# Fitting a nanobody to a PARP-type domain

A tryptophan in a helix near the end of the chain marks this binding site on a PARP-type domain-containing protein from Chitinophagaceae. Around it lie other aromatic rings, prolines and a few charged side chains.

Target sequence: MALIFLGQSTCALCGQLLMPGEQVKGLPAISNTIHSLYKYFDCVFHLQCFQNWDKKEEALNLVKEEKQKFKNSEYFKEMAAKYGIPKWLEEDD

Starting nanobody: QLQLVESGGGLVQAGGSMRLSCAASRNIGNGAVGWHRQAPGKQRELVAKIDDDSTDYADSVKGRFTISRDNTKNTVYLQMNSLKVEDTAVYYCYALDPFRMRYYWGQGTQVTVSS

Predicted starting complex, target first:
Amino acid sequence: MALIFLGQSTCALCGQLLMPGEQVKGLPAISNTIHSLYKYFDCVFHLQCFQNWDKKEEALNLVKEEKQKFKNSEYFKEMAAKYGIPKWLEEDD
Amino acid sequence: QLQLVESGGGLVQAGGSMRLSCAASRNIGNGAVGWHRQAPGKQRELVAKIDDDSTDYADSVKGRFTISRDNTKNTVYLQMNSLKVEDTAVYYCYALDPFRMRYYWGQGTQVTVSS
């Protein structure tokens, strides 16, 4: 997992620094550690790099799968009762 | 691992003000963050939460407490005004890390309001 410090972290696609004020896109961790795209998860990107990525839709489908696993987990059911349903789970990626 | 560190607690006179801070060890973006508190002998209760631009407050603190965040500093604040003795509690920061899909809590900071 990469810590995101603007001006110190690099884009997972172009390798250049992520500077303050730049638009960024992040992907969460996924559980499928053997997927060919695994190395791009738990990572951050320049928004434009992500939008131009030819594997973007495959990556977003993997995010959807991971969100479904989380929504159905007993862990989340307990946490949602305490903290409510977070907005990013109600919205599309 | 996401780490949350609370600061700003202490002793304050009733009617006074205090600001709590919660520093996150990394960016948590649009994740939900907030504060719970636990007074001696009582259950932990929600105080305030912020999710994107939406805020929610316990009825007992509405109009007196304000939650805010500064994503450039990965920090969440709780401004507490018009403090009452019943606000005495340990205040815990929490956050949902959307990258790890897990909730994290700080160790808490004591707020004691004297009459």
């Amino acid at each position: 997992m990469a810590l995101i410090f603007l001006g110190q972290s690099t884009c997972a696609l172009c390798g250049q620094l992520l500077m303050p004020g730049e638009q960024v896109k992040g992907l969460p961790a996924i559980s499928n550690t053997i997927h060919s795209l695994y190395k791009y998860f738990d990572c951050v990107f320049h928004l434009q790099c992500f939008q131009n990525w030819d594997k973007k839709e495959e990556a977003l489908n993997l995010v959807k799968e991971e969100k479904q696993k989380f929504k159905n987990s007993e862990y989340f059911k307990e946490m949602a009762a305490k903290y409510g349903i977070p907005k990013w789970l109600e919205e599309d990626d | 691992q996401l780490q949350l560190v609370e600061s700003g607690g202490g002793l304050v006179q009733a009617g006074g003000s205090m600001r709590l801070s919660c520093a996150a060890s990394r960016n948590i973006g649009n994740g939900a963050v907030g504060w719970h508190r636990q007074a001696p002998g009582k259950q932990r209760e929600l105080v305030a939460k912020i999710d994107d631009d939406s805020t929610d407050y316990a009825d007992s603190v509405k109009g007196r407490f304000t939650i805010s965040r500064d994503n450039t500093k990965n920090t969440v604040y709780l401004q507490m005004n018009s403090l009452k003795v019943e606000d005495t509690a340990v205040y815990y920061c929490y956050a949902l890390d959307p990258f790890r899909m897990r909730y994290y809590w700080g160790q808490g900071t004591q707020v004691t309001v004297s009459s």

All structures and binding effects here are computed, not measured. Residues are numbered sequentially along each chain, rather than by an antibody scheme. Each mutant is compared with the parent sequence, the best design so far.

## G31D and L96Y

Problem: Do G31D and L96Y increase binding, decrease it or leave it unchanged?

Solution: Predicted binding decreases, so the parent sequence stays. In CDR3, binder L96 rests against target P86 and W88, while G31 in CDR1 has no steady partner. Tyrosine may be too bulky here, but the mutant cannot be placed reliably enough to tell.

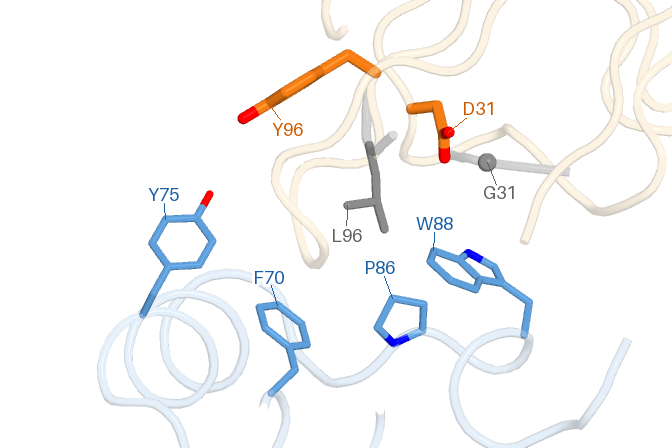
L96Y and G31D near target P86 and W88, with old side chains gray, new ones orange and target residues blue. Throughout, dashed lines are the polar contacts of just the one model drawn; the discussion ignores those that don't recur across predictions.

## D51G and R100K

Problem: What do D51G and R100K do to binding?

Solution: They weaken predicted binding and are dropped. Binder D51 hydrogen-bonds to the target's K87 backbone, and binder R100 forms a salt bridge with target D42. The mutant's pose is uncertain, but glycine removes the hydrogen-bonding side chain, and lysine keeps the charge without arginine's geometry.

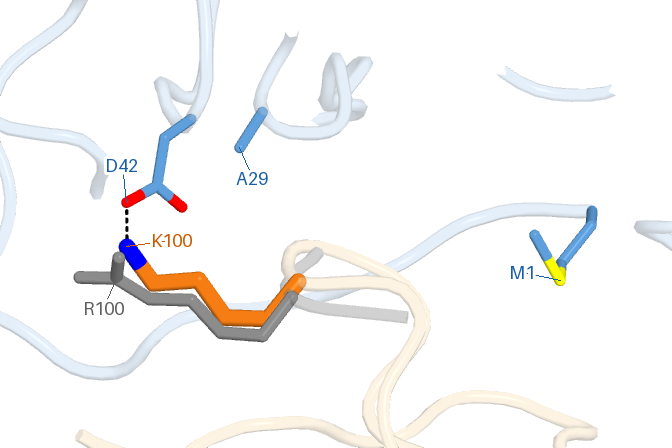
R100K with target M1, A29 and D42.

## S54A and L96S

Problem: Is the S54A/L96S mutant a stronger binder?

Solution: Yes, it is predicted to be far stronger and becomes the parent sequence. Binder S96 keeps leucine's contacts with target P86 and W88 and adds a hydrogen bond to W88. Binder position 54 only grazes target K87 either way, so S96 is the likelier contributor, though it is not tested alone and contacts elsewhere also shift.

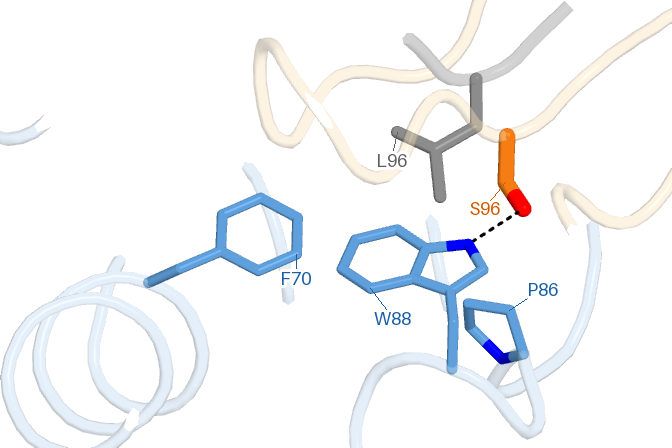
L96S with target F70, P86 and W88.

## R26Y and P98L

Problem: In short, what is the expected effect of R26Y and P98L?

Solution: They are expected to diminish binding, and neither is kept. Binder position 26 still touches target L3, and position 98 still meets target W88, so the contacts explain little. Losing proline's rigidity may loosen CDR3.

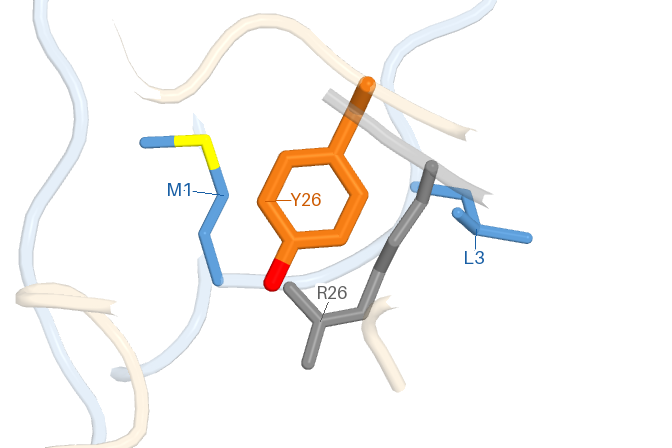
R26Y with target M1 and L3.

## N30F and R102F

Problem: Does binding rise, fall or hold with N30F and R102F?

Solution: Predicted binding falls sharply, and the parent sequence stays. The nanobody adopts a different pose. Its N30 only brushes target W88 and E91, whereas F30 settles among target F70, F76, M79 and Y83. Binder position 102 moves from target Y75 to W88. The added rings may favor a competing arrangement.

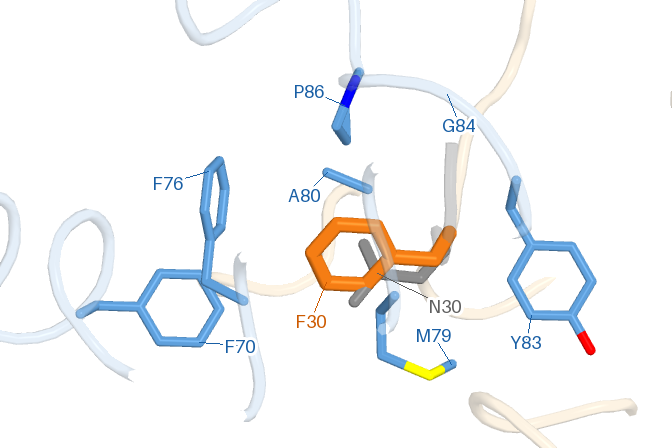
N30F near target F70, F76, M79 and Y83, with the old binder laid onto the new pose.

## A54D and F99R

Problem: How do A54D and F99R affect binding?

Solution: They strengthen predicted binding, and both carry forward. Binder D54 turns a glancing contact with target K87 into a salt bridge. Binder R99 trades packing against target M1, A2 and G26 for a salt bridge and hydrogen bond with D42, keeping its backbone bond to target A29. Both substitutions pair opposite charges, so either could help.

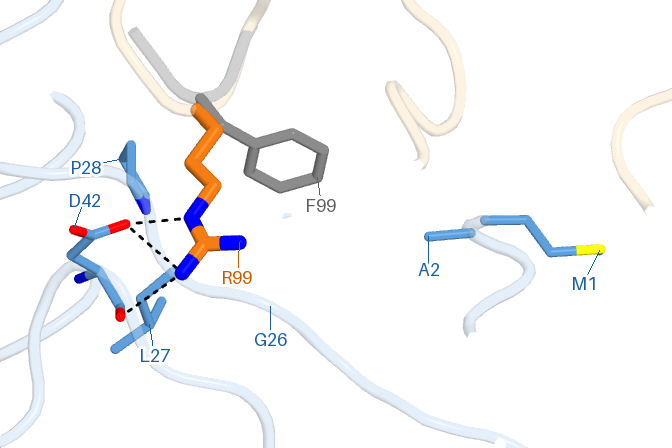
F99R with target M1, A2, G26 and D42.

## G31V and M101Y

Problem: Does the G31V/M101Y mutant bind more strongly?

Solution: No, it is predicted to be much weaker and is set aside. Binder Y101 keeps methionine's target neighbors, P28, E66, K67, F70 and W88, while binder positions 31 and 96 lose contact with W88. Valine may distort CDR1, or tyrosine's hydroxyl may suit the pocket poorly.

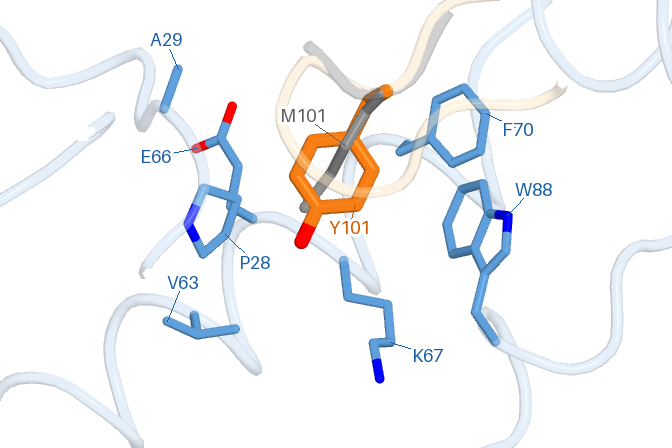
M101Y with target P28, E66, K67, F70 and W88.

## M101F and Y103W

Problem: What should we expect from M101F and Y103W?

Solution: Binding is expected to stay about the same, so the parent sequence remains. Binder F101 touches the same residues as methionine. Binder W103 adds packing against target F70, F76 and P86 but loses tyrosine's hydrogen bond to the target's G84 backbone. Gains and losses may cancel.

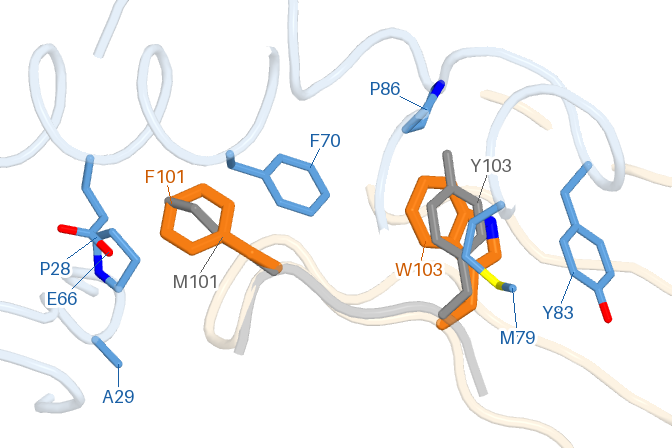
Y103W and M101F with target P28, F70, M79 and Y83.

## D51K and S96L

Problem: Is binding increased, decreased or unchanged by D51K and S96L?

Solution: It is greatly decreased in the prediction, and both are dropped. No dependable complex emerges. Binder K51 would put a positive charge beside target K87, and L96 cannot make serine's side-chain hydrogen bond to target W88.

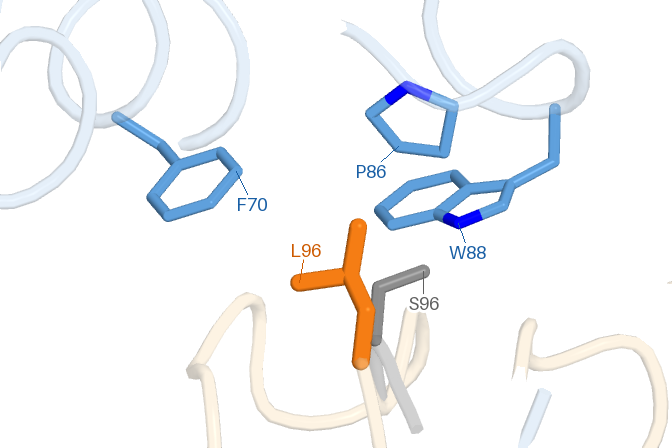
S96L with target F70, P86 and W88.

## N30I and P98I

Problem: What happens to binding with N30I and P98I?

Solution: Predicted binding weakens greatly, so neither stays. In the parent sequence, P98 rests on target W88 and N30 skims it. The mutant's placement is unresolved, perhaps because branched side chains reshape these loops.

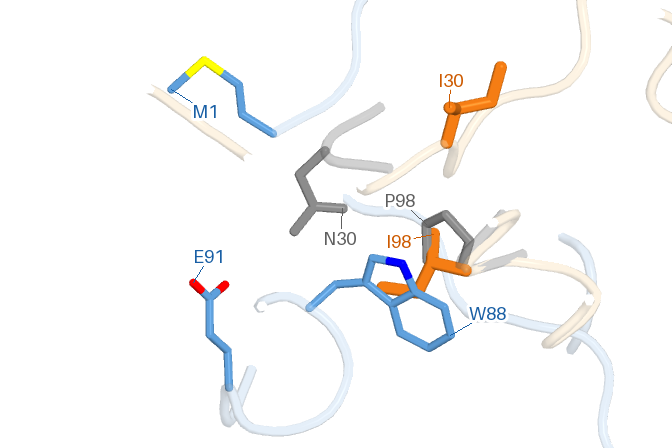
N30I and P98I near target M1, W88 and E91, with the mutant laid onto the earlier design's pose.

## G31W and R102I

Problem: Do G31W and R102I make a stronger binder?

Solution: No, the mutant is predicted to be far weaker and is discarded. Binder G31 lies just within reach of target W88, and binder R102 leans on target Y75. Tryptophan may not fit in glycine's place, though there is no trustworthy pose to check.

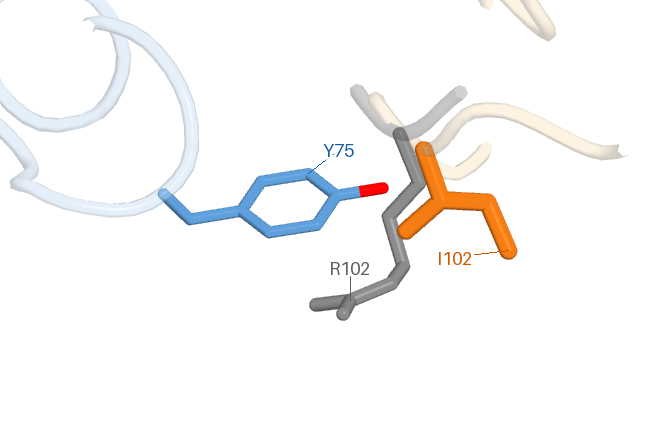
R102I with target Y75.

## N27D and S96T

Problem: Briefly, how should N27D and S96T affect binding?

Solution: They are expected to diminish it, and the parent sequence stands. Binder D27 loses asparagine's packing against target L3 and I4 and its hydrogen bond to the L3 backbone. Binder T96 keeps serine's contacts except a backbone hydrogen bond to target W88. Either loss could matter.

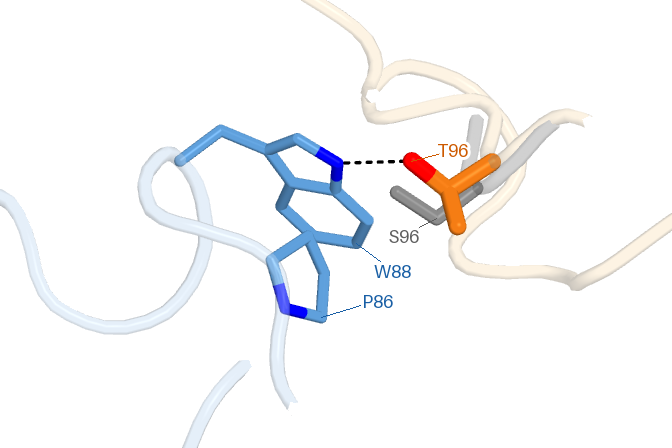
S96T with target P86 and W88.

## P98E and Y103I

Problem: Do P98E and Y103I raise, lower or preserve binding?

Solution: They lower predicted binding steeply and are rejected. The mutant has no clear pose. Binder E98 would bring a charge against target W88, while I103 lacks the ring that meets target Y75, M79 and Y83 and the hydroxyl that reaches G84.

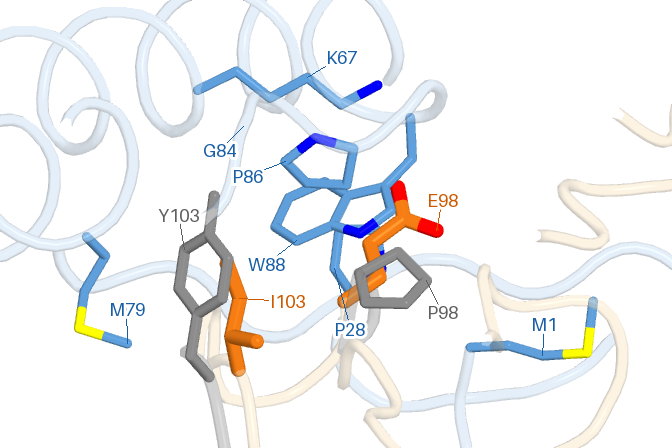
Y103I and P98E with target M79, G84, P86 and W88.

## G29W and M101W

Problem: What do G29W and M101W do to binding?

Solution: They strengthen predicted binding, and both join the parent sequence. Where binder G29 scarcely reaches target A2, W29 covers target M1, G26, L27, P28 and V44. Binder W101 keeps methionine's partners, reaches target V63 and hydrogen-bonds to the target's A29 backbone. Both rings probably bury more surface, but their contributions cannot be separated.

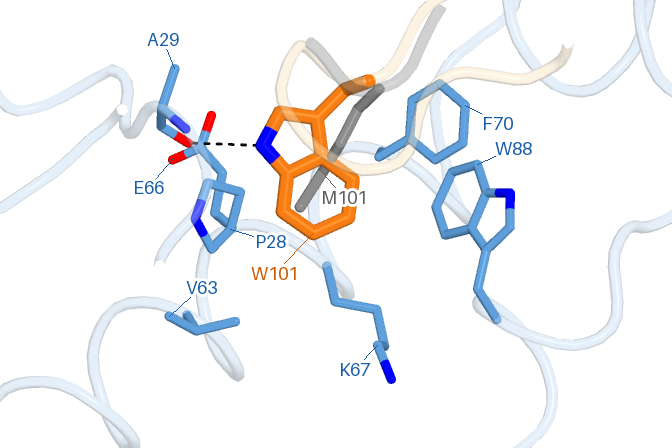
M101W with target P28, A29, V63, F70 and W88.

## R99N and Y103L

Problem: Is the R99N/Y103L mutant a tighter binder?

Solution: No, it is predicted to be much weaker and is not kept. Its docking is uncertain. Binder N99 cannot form arginine's salt bridge with target D42, and L103 removes the ring beside target M79 and Y83, along with the bond to G84.

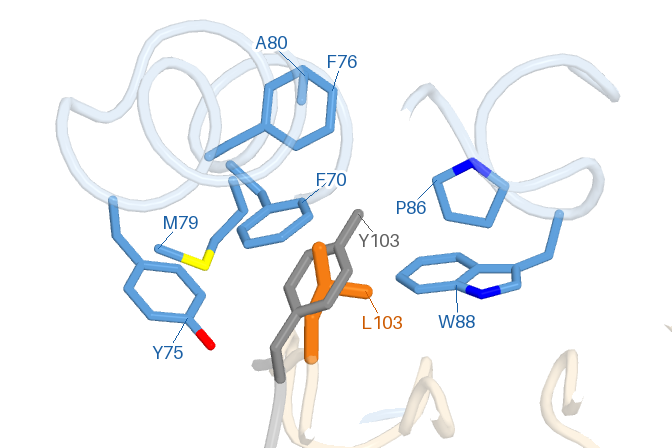
Y103L with target F70, Y75, M79 and P86.

## D52Y and P98L

Problem: What is the likely effect of D52Y and P98L?

Solution: They are expected to diminish binding, so both are dropped. Binder position 52 swaps a faint contact with target K87 for packing against M1 and a hydrogen bond to E91. Binder L98 reaches beyond target W88 to P86 and L89. However, binder S96 loses its hold on target P86 and W88, which may outweigh the gains.

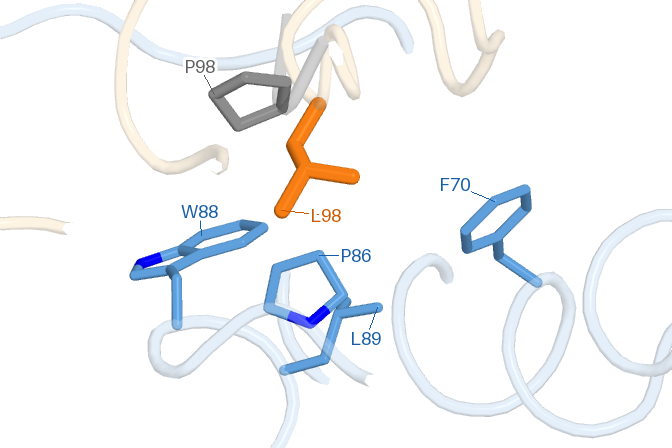
P98L with target P86, W88 and L89.

## N30D and Y103N

Problem: Does binding go up, down or nowhere with N30D and Y103N?

Solution: Predicted binding goes far down, and the parent sequence stays. No convincing pose is found. Binder N30 touches target M1 and W88 only lightly, so losing the Y103 ring against target M79 and Y83 is the more plausible cause.

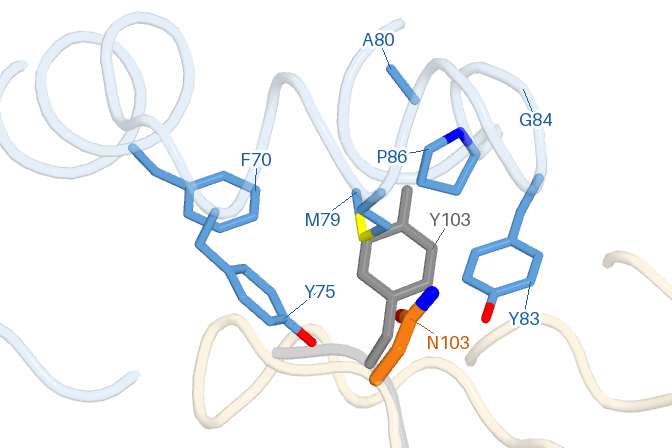
Y103N with target Y75, M79, Y83 and G84.

## The resulting design

The best design is the G29W/M101W mutant. It differs from the start by G29W, S54D, L96S, F99R and M101W, and is predicted to bind far better, with a confidently modelled interface.

Final sequence: QLQLVESGGGLVQAGGSMRLSCAASRNIWNGAVGWHRQAPGKQRELVAKIDDDDTDYADSVKGRFTISRDNTKNTVYLQMNSLKVEDTAVYYCYASDPRRWRYYWGQGTQVTVSS

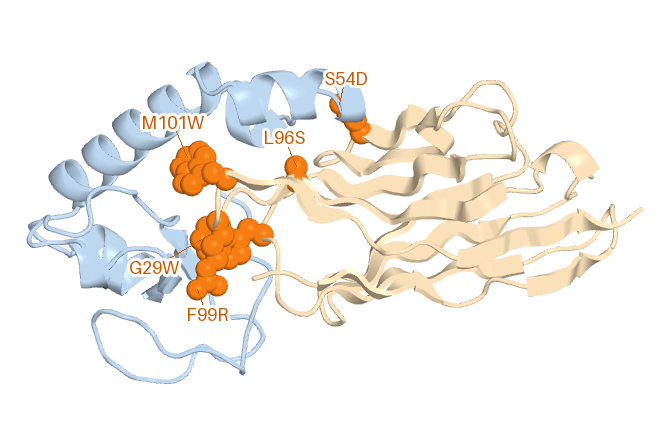
The whole final complex, with the target pale blue, the binder pale orange and side chains that differ from the start as orange spheres.

## What this target wants

The predictions favor an interface led by CDR3. Around target W88, they prefer a small hydrogen-bonding serine at binder position 96, proline at 98 and a large, mostly nonpolar side chain at 101, tryptophan in the best design. They also favor an aromatic ring at binder position 103, against target M79 and Y83, and tryptophan at position 29 in CDR1, over target G26 to P28.

Matching charges complete the site: binder R99 and R100 face target D42, and binder D51 and D54 face target K87.

Because the substitutions come in pairs, rules for single positions are inferences. Still, the predictions argue against replacing binder P98, giving up the ring at 103, enlarging positions 31 or 96, or placing hydrophobic side chains at 30 and 102.